Mutating a nanobody against an HTH hxlR-type domain-containing protein

The starting design is a nanobody (VHH) modelled against an HTH hxlR-type domain-containing protein. All structures and outcomes here are computed predictions, and none comes from an assay.

Target sequence: MRKENSTNTINKKIINNICSTAHTLSVIGGRWKPSILWLLLDNKLRYNELRKAIPGISERVLVLQLRELENDQLVKRVIFPEVPPRVEYELTPLGRSMEVMLQHMTDWGAMHRKHSSKQVKELVTEDKA

Starting nanobody: QVQLVESGGGSVQAGGSLRLSCAASGKFLRYLDFGWFRQAPGKEREGVAALVPGDGSTYYADSVKGRFTVSLDNAKNTVYLQMNSLKPEDTALYYCAATKLDILDYLDPELYLYWGQGTQVTVSA

Folding the sequences together gives this model.
Amino acid sequence: MRKENSTNTINKKIINNICSTAHTLSVIGGRWKPSILWLLLDNKLRYNELRKAIPGISERVLVLQLRELENDQLVKRVIFPEVPPRVEYELTPLGRSMEVMLQHMTDWGAMHRKHSSKQVKELVTEDKA
Amino acid sequence: QVQLVESGGGSVQAGGSLRLSCAASGKFLRYLDFGWFRQAPGKEREGVAALVPGDGSTYYADSVKGRFTVSLDNAKNTVYLQMNSLKPEDTALYYCAATKLDILDYLDPELYLYWGQGTQVTVSA
Repeated sequence: MRKENSTNTINKKIINNICSTAHTLSVIGGRWKPSILWLLLDNKLRYNELRKAIPGISERVLVLQLRELENDQLVKRVIFPEVPPRVEYELTPLGRSMEVMLQHMTDWGAMHRKHSSKQVKELVTEDKA
Repeated sequence: QVQLVESGGGSVQAGGSLRLSCAASGKFLRYLDFGWFRQAPGKEREGVAALVPGDGSTYYADSVKGRFTVSLDNAKNTVYLQMNSLKPEDTALYYCAATKLDILDYLDPELYLYWGQGTQVTVSA
């Protein structure tokens, strides 16, 4: 008989019922998907343009991330019938609906980076005083 | 859709000065970092200068340090490149470019998403 009430299954059920923020992170979490989505907000980009624009991402990882974003209906791949064929990625309407959220994430990330730098400065200044 | 429009190019004798402007318009301008690039005939596009508005950092190619200064007027969304002590080897088509990611090698043209059409600078011996 399948185990419907394992601890892992119960925790998953609880999270899905009471935390939409956790659900969002299950869809776009990690260090790569937010960057891909951010780049595509006002661009249609080819695979190599994306790979070059995201430092440190391997080809294997980028392929997987794009596939997952397509499966979640946030990104679509568009093939133009040229010779050789041109492939571009763009946001779907659902992907574009994340615009305000991505802006807030970017703003908070920039603020937190400055906060960490300011804390180091304040500690050095207090030691000298 | 970011648009970049360069102006201020022209001809000048060696030792002279020019000031290039790059007017930015469109969406997400406050997230942009800016670069100036140039391409001489028969050569590859190379980075000249870059500006990171968020922390005020600037970067320069060794060939232009001390002669070129990059700056930003936030009110006009306009990036400037002040070029002093110009040399014939500075002759090139100059491009303004912008990118949305905080990275890395700011003089690498492959990291820039938005490009202007370029403005010609010609320096006579």

Numbering runs sequentially along each chain, not by an antibody scheme. In CDR1, Phe28 and Tyr31 lie against the target, while Lys27 and Arg30 form salt bridges with target Glu99 and Asp107. CDR3 covers target Trp38, Leu39, Asp42 and Asn43 and reaches its Lys52, Ile54, Pro55 and Arg113. CDR2 adds a backbone hydrogen bond to target Lys114. Mutations are always in the binder, and each variant is built on and compared with the reference, the best design so far.

1. Is Phe28→Arg + Lys100→Leu better, worse or a tie? Phe28 rests against target Leu41, Asp42, Glu99 and Gln103, while Lys100 lies on and hydrogen-bonds to target Trp38 and pairs with its Asp42. The prediction is worse, with no reliable binding pose. Losing an aromatic contact and a salt bridge together may be the cause.

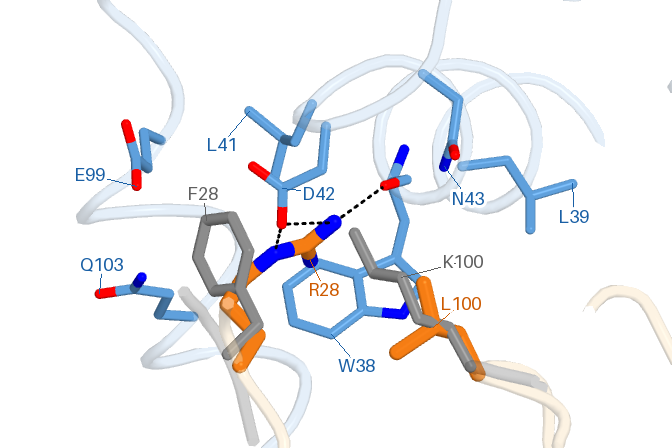
Phe28→Arg + Lys100→Leu near target Trp38, Leu41, Asp42 and Glu99, with old side chains gray, new ones orange and target residues blue. Each close-up shows one of several predicted models, with close polar atoms joined by dashes; the description keeps to bonds found in a majority of the models.

2. Where does Arg30→Asn + Tyr114→Trp land relative to the reference? Arg30 pairs with target Asp107, and Tyr114 hydrogen-bonds to target Asp42 and Asn43. It is predicted to land below, and its placement is uncertain. Asparagine lacks the charge and tryptophan the hydroxyl, so either could weaken the polar contacts.

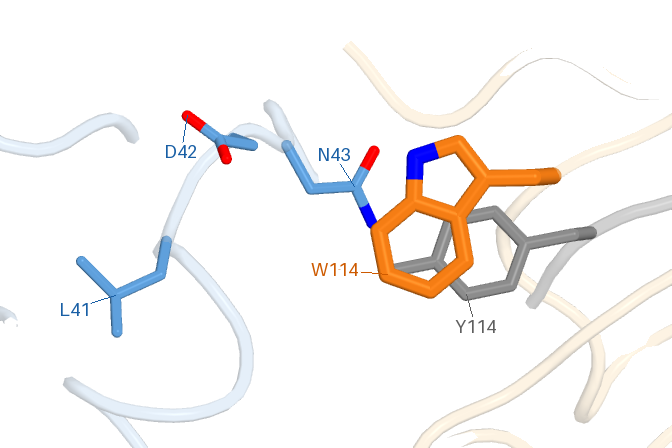
Tyr114→Trp beside target Leu41, Asp42 and Asn43.

3. Does Phe28→Gly + Leu113→Phe make a better binder? Phe28 covers the patch around target Leu41, while binder Leu113 only grazes target Leu39, Asn43 and Leu45. No, it makes a worse one in the model, without a settled pose. Glycine may leave the patch bare and loosen CDR1, or the new ring may crowd CDR3.

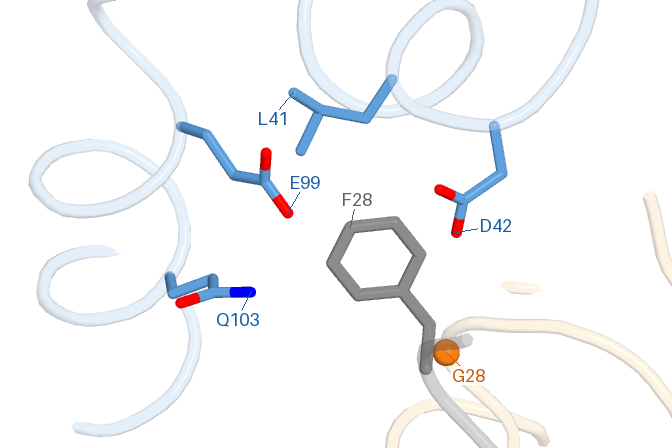
Phe28→Gly beside target Leu41, Asp42, Glu99 and Gln103.

4. Is binding preserved, improved or reduced after Asp102→Ser + Tyr114→Met? Asp102 forms a salt bridge with target Arg113, and Tyr114 bonds to the target's Asp42 and Asn43 loop. Predicted binding is reduced. No dependable complex emerges, but methionine's inability to replace tyrosine's hydrogen bonds is one plausible cost.

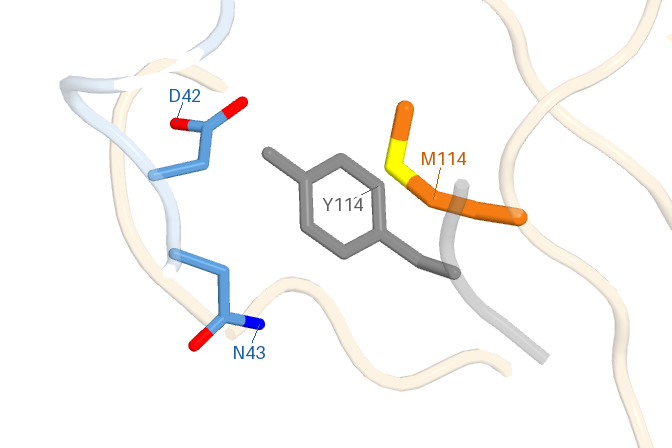
Tyr114→Met beside target Asp42 and Asn43.

5. Does Leu101→Gln + Leu104→Pro leave affinity intact? In CDR3, Leu101 sits against target Leu39 and Ile54, and Leu104 against target Pro55. Predicted affinity actually increases, and this variant becomes the reference. Gln101 keeps the contact with target Leu39, and Pro104 the one with target Pro55. The contacts do not explain the gain, though proline may steady the loop.

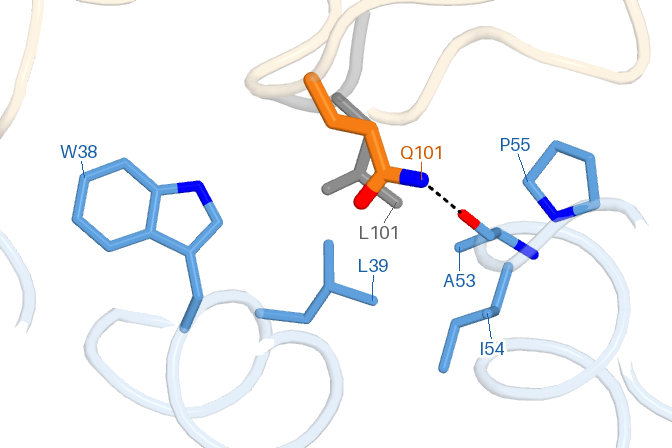
Leu101→Gln near target Leu39, Ile54 and Pro55.

6. Is Asp55→Gln + Gln101→Trp better, worse or a tie? Binder Asp55, in CDR2, has no lasting target contact, and Gln101 leans on target Leu39. The computed result is worse, with no clear pose. Tryptophan may be too bulky for this spot.

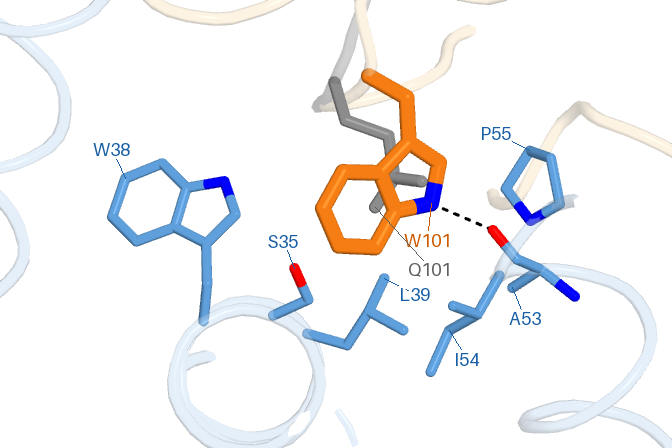
Gln101→Trp near target Ser35, Leu39 and Ile54.

7. Where does Tyr31→Asp + Gly54→Tyr land? Tyr31 nestles against target Trp38, Gln103, Thr106 and Asp107, hydrogen-bonding to the last, while binder Gly54 skims target Lys114. It is predicted far below the reference and cannot be placed reliably. Aspartate removes the ring and probably brings a negative charge near target Asp107, although added bulk in CDR2 could also hurt.

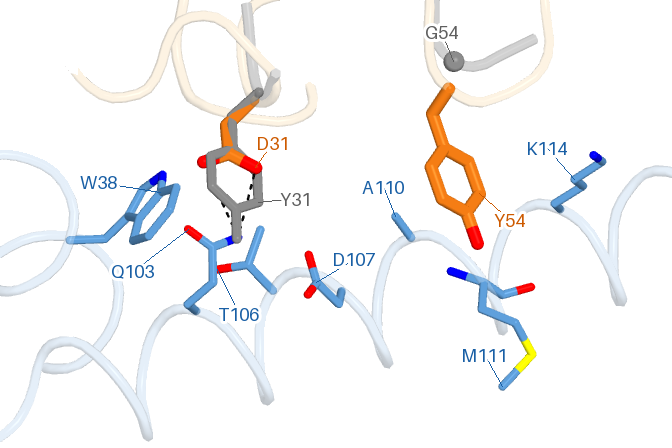
Tyr31→Asp + Gly54→Tyr near target Trp38, Asp107 and Lys114.

8. Does Tyr31→Glu + Asp55→Pro make a better binder? Tyr31 spans target Trp38 and Asp107, whereas binder Asp55 has no regular partner. No, the prediction is far worse, and the pose is unresolved. A second large loss with a different companion mutation suggests that an acid is a poor substitute for Tyr31.

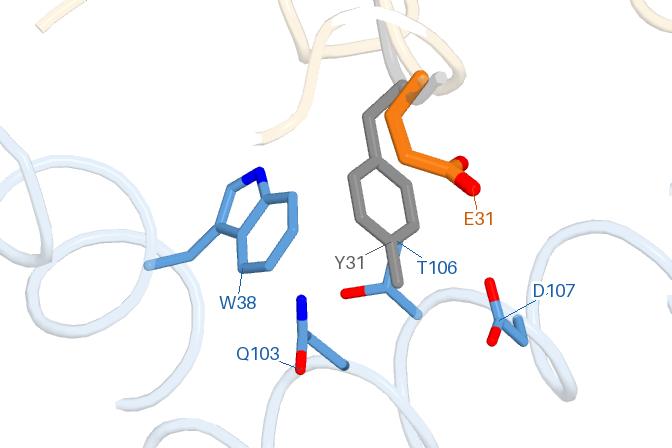
Tyr31→Glu, laid onto the reference's pose, near target Trp38, Gln103, Thr106 and Asp107.

9. Is binding preserved, improved or reduced after Pro104→Phe + Glu110→Asp? Pro104 rests on target Pro55, and Glu110 now only brushes target Lys52. Modelled binding is reduced. Phe104 still meets target Pro55 and Asp110 settles against target Lys52, so the contacts offer no explanation. Losing proline's rigidity is one possibility.

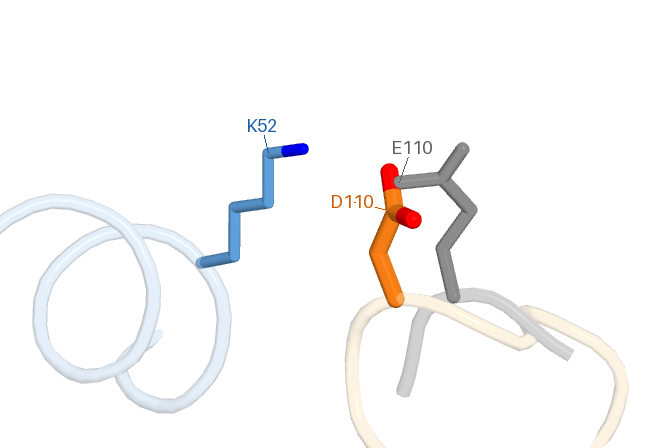
Glu110→Asp beside target Lys52.

10. Does Phe28→Ser + Asp102→Tyr leave affinity intact? Phe28 lies over the target's Leu41 patch, and Asp102 pairs with target Arg113. No, predicted affinity drops. With no trustworthy pose, the loss cannot be assigned to either mutation, and it may depend on the surrounding loop sequence.

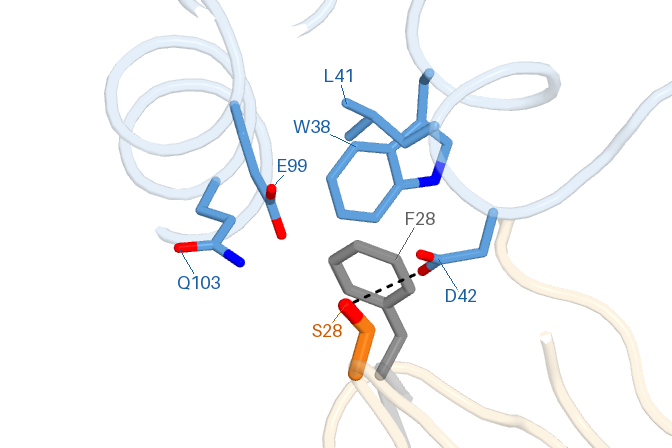
Phe28→Ser near target Leu41, Asp42, Glu99 and Gln103.

11. Is Lys100→Ser + Tyr114→Thr better, worse or a tie? Lys100 engages target Trp38 and Asp42, and Tyr114 engages target Asp42 and Asn43. The prediction is far worse, with no convincing complex. Both replacements are probably too short to maintain the polar network around target Asp42.

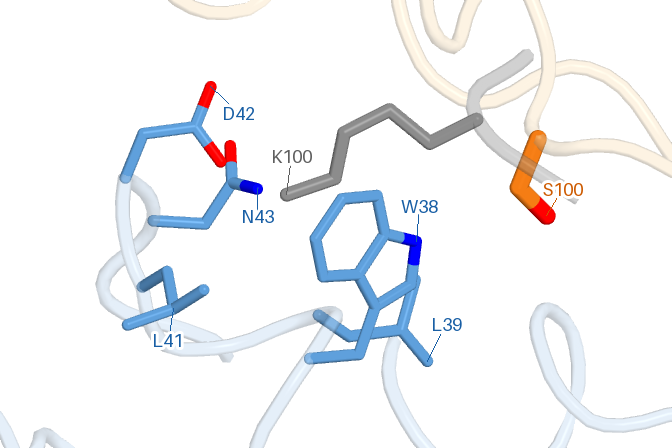
Lys100→Ser, laid onto the reference's pose, near target Trp38, Leu39 and Asp42.

12. Where does Asp102→Glu + Leu111→His land? Asp102 pairs with target Arg113, and Leu111 hardly reaches target Lys52. It is predicted above the reference and takes its place. Glu102 keeps the salt bridge, His111 hydrogen-bonds to the backbone of target Lys52, and both His111 and binder Ile103 gain contact with target Pro55. A closer fit around that loop likely helps, though neither mutation is tested alone.

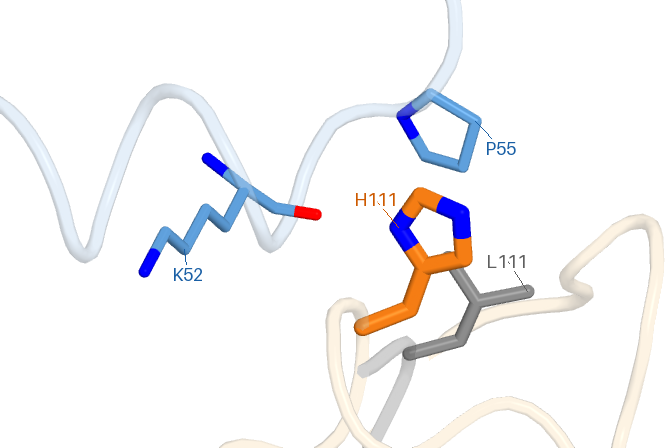
Leu111→His beside target Lys52 and Pro55.

13. Does Tyr31→Leu + Leu113→Phe make a better binder? Tyr31 touches target Trp38 and bonds to target Asp107, while binder Leu113 now rests on target Leu45. No, the computed result is far worse, with no secure pose. Hydrophobicity alone seems insufficient to replace Tyr31, but binder Phe113 has now appeared in two losses and may contribute.

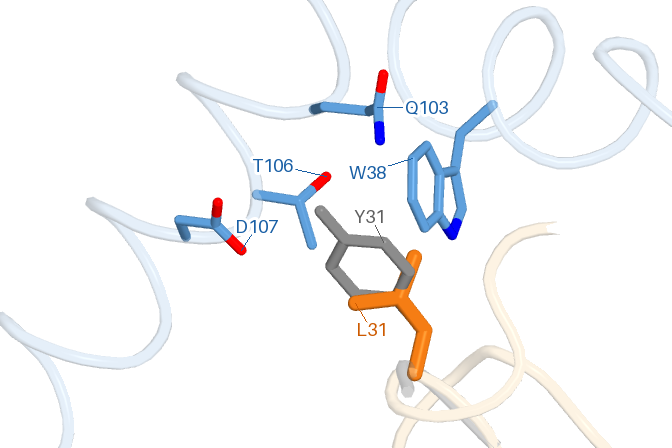
Tyr31→Leu, laid onto the reference's pose, near target Trp38, Gln103, Thr106 and Asp107.

14. Is binding preserved, improved or reduced after Phe28→Lys + Glu102→Met? Phe28 contacts target Leu41, Asp42, Glu99 and Gln103, and Glu102 pairs with target Arg113. Predicted binding is greatly reduced. Lys28 forms salt bridges with target Asp42 and Glu99, while Met102 lies against target Ser35, Leu39 and Ile54. Binder Lys100 gains contact with target Leu39 but loses a backbone hydrogen bond to target Trp38, and binder Ile103 and Leu113 lose their packing. The new charge pairs apparently cannot offset a disturbed fit.

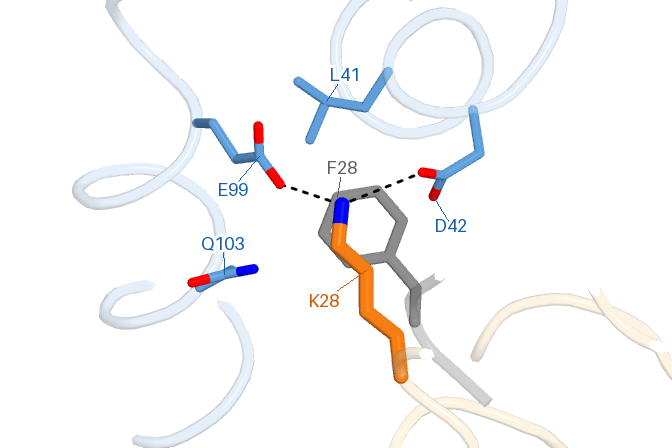
Phe28→Lys beside target Leu41, Asp42, Glu99 and Gln103.

15. Does Gln101→Leu + Glu102→Tyr leave affinity intact? Gln101 now only grazes target Leu39, Ala53, Ile54 and Pro55, and Glu102 pairs with target Arg113. Predicted affinity rises, making this the reference. The restored Leu101 fits against target Ser35, Leu39 and Ile54, and Tyr102 lies against target Arg113. Leucine plausibly suits that largely hydrophobic patch, and an aromatic ring can engage arginine without a salt bridge. The earlier gain with Gln101 may therefore have owed more to Pro104.

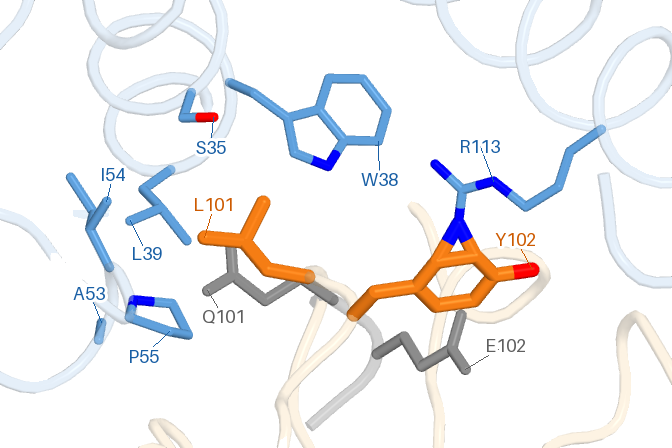
Gln101→Leu + Glu102→Tyr near target Ser35, Leu39, Ile54 and Arg113.

16. Is Phe28→Ser + Ile103→Leu better, worse or a tie? Phe28 covers the target's Leu41 patch, and binder Ile103 touches target Pro55. The prediction is roughly a tie, so the reference stays. Ser28 hydrogen-bonds to target Asp42 as binder Tyr114 loses its bond there, and Leu103 still meets target Pro55. The Phe28 ring appears dispensable in this setting, perhaps because CDR3 now contributes more.

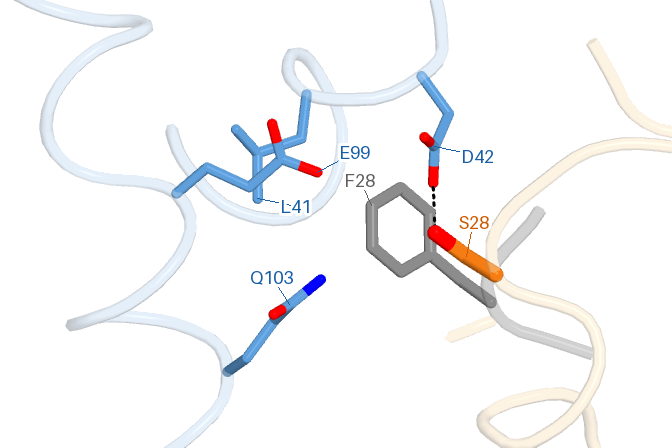
Phe28→Ser beside target Leu41, Asp42, Glu99 and Gln103.

17. Where does Phe28→Leu + Leu29→Ile land? Phe28 occupies the same patch, and Leu29 has no consistent target contact. It is predicted about on par, and the reference is kept. Leu28 retains target Leu41 and Gln103, while Ile29 stays out of contact. Binder Arg30 gains a hydrogen bond to target Gln103 and binder Leu113 meets target Ala53, but Tyr114 loses target Asn43 and Lys27 nears the like-charged target Arg96. These shifts may cancel out.

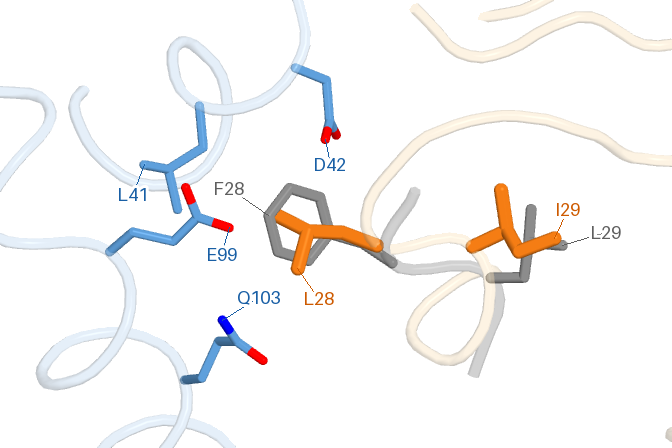
Phe28→Leu + Leu29→Ile near target Leu41, Asp42, Glu99 and Gln103.

The best design overall is variant 15, which differs from the start by Asp102→Tyr + Leu104→Pro + Leu111→His. It is predicted to bind far better than the start, with moderate confidence in its modelled interface.

Final nanobody: QVQLVESGGGSVQAGGSLRLSCAASGKFLRYLDFGWFRQAPGKEREGVAALVPGDGSTYYADSVKGRFTVSLDNAKNTVYLQMNSLKPEDTALYYCAATKLYIPDYLDPEHYLYWGQGTQVTVSA

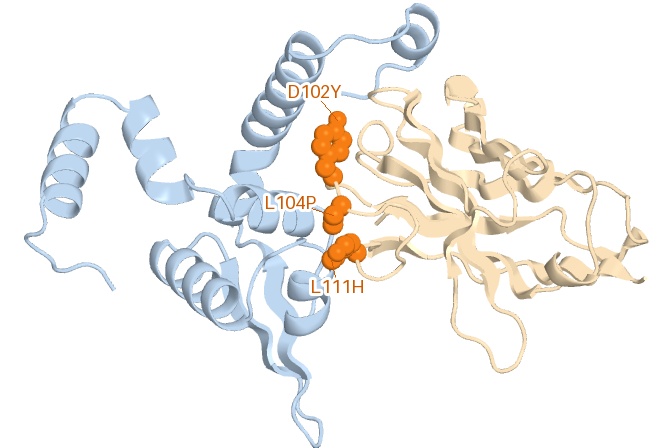
The final complex, with the target pale blue, the binder pale orange and side chains that differ from the start as orange spheres.

What does this target want from a binder? The predictions favor keeping Tyr31, whose ring and hydroxyl suit target Trp38 and Asp107, and Lys100 and Tyr114, which supply charge and hydrogen bonds around target Asp42. Binder Lys27 and Arg30 complement nearby target acids. Along CDR3, they favor hydrophobic Leu101 at target Leu39 together with Tyr102 at target Arg113, and an aliphatic residue at 103, Pro104 and His111 around target Pro55. At binder position 28, phenylalanine serves well, with serine or leucine tolerated in variants of the final design.

The predictions disfavor variants with an acid or leucine at binder position 31, short side chains at both 100 and 114, a positive charge at 28, tryptophan at 101, or phenylalanine at 104 or 113. Because every variant carries two mutations, each single-position preference remains an inference.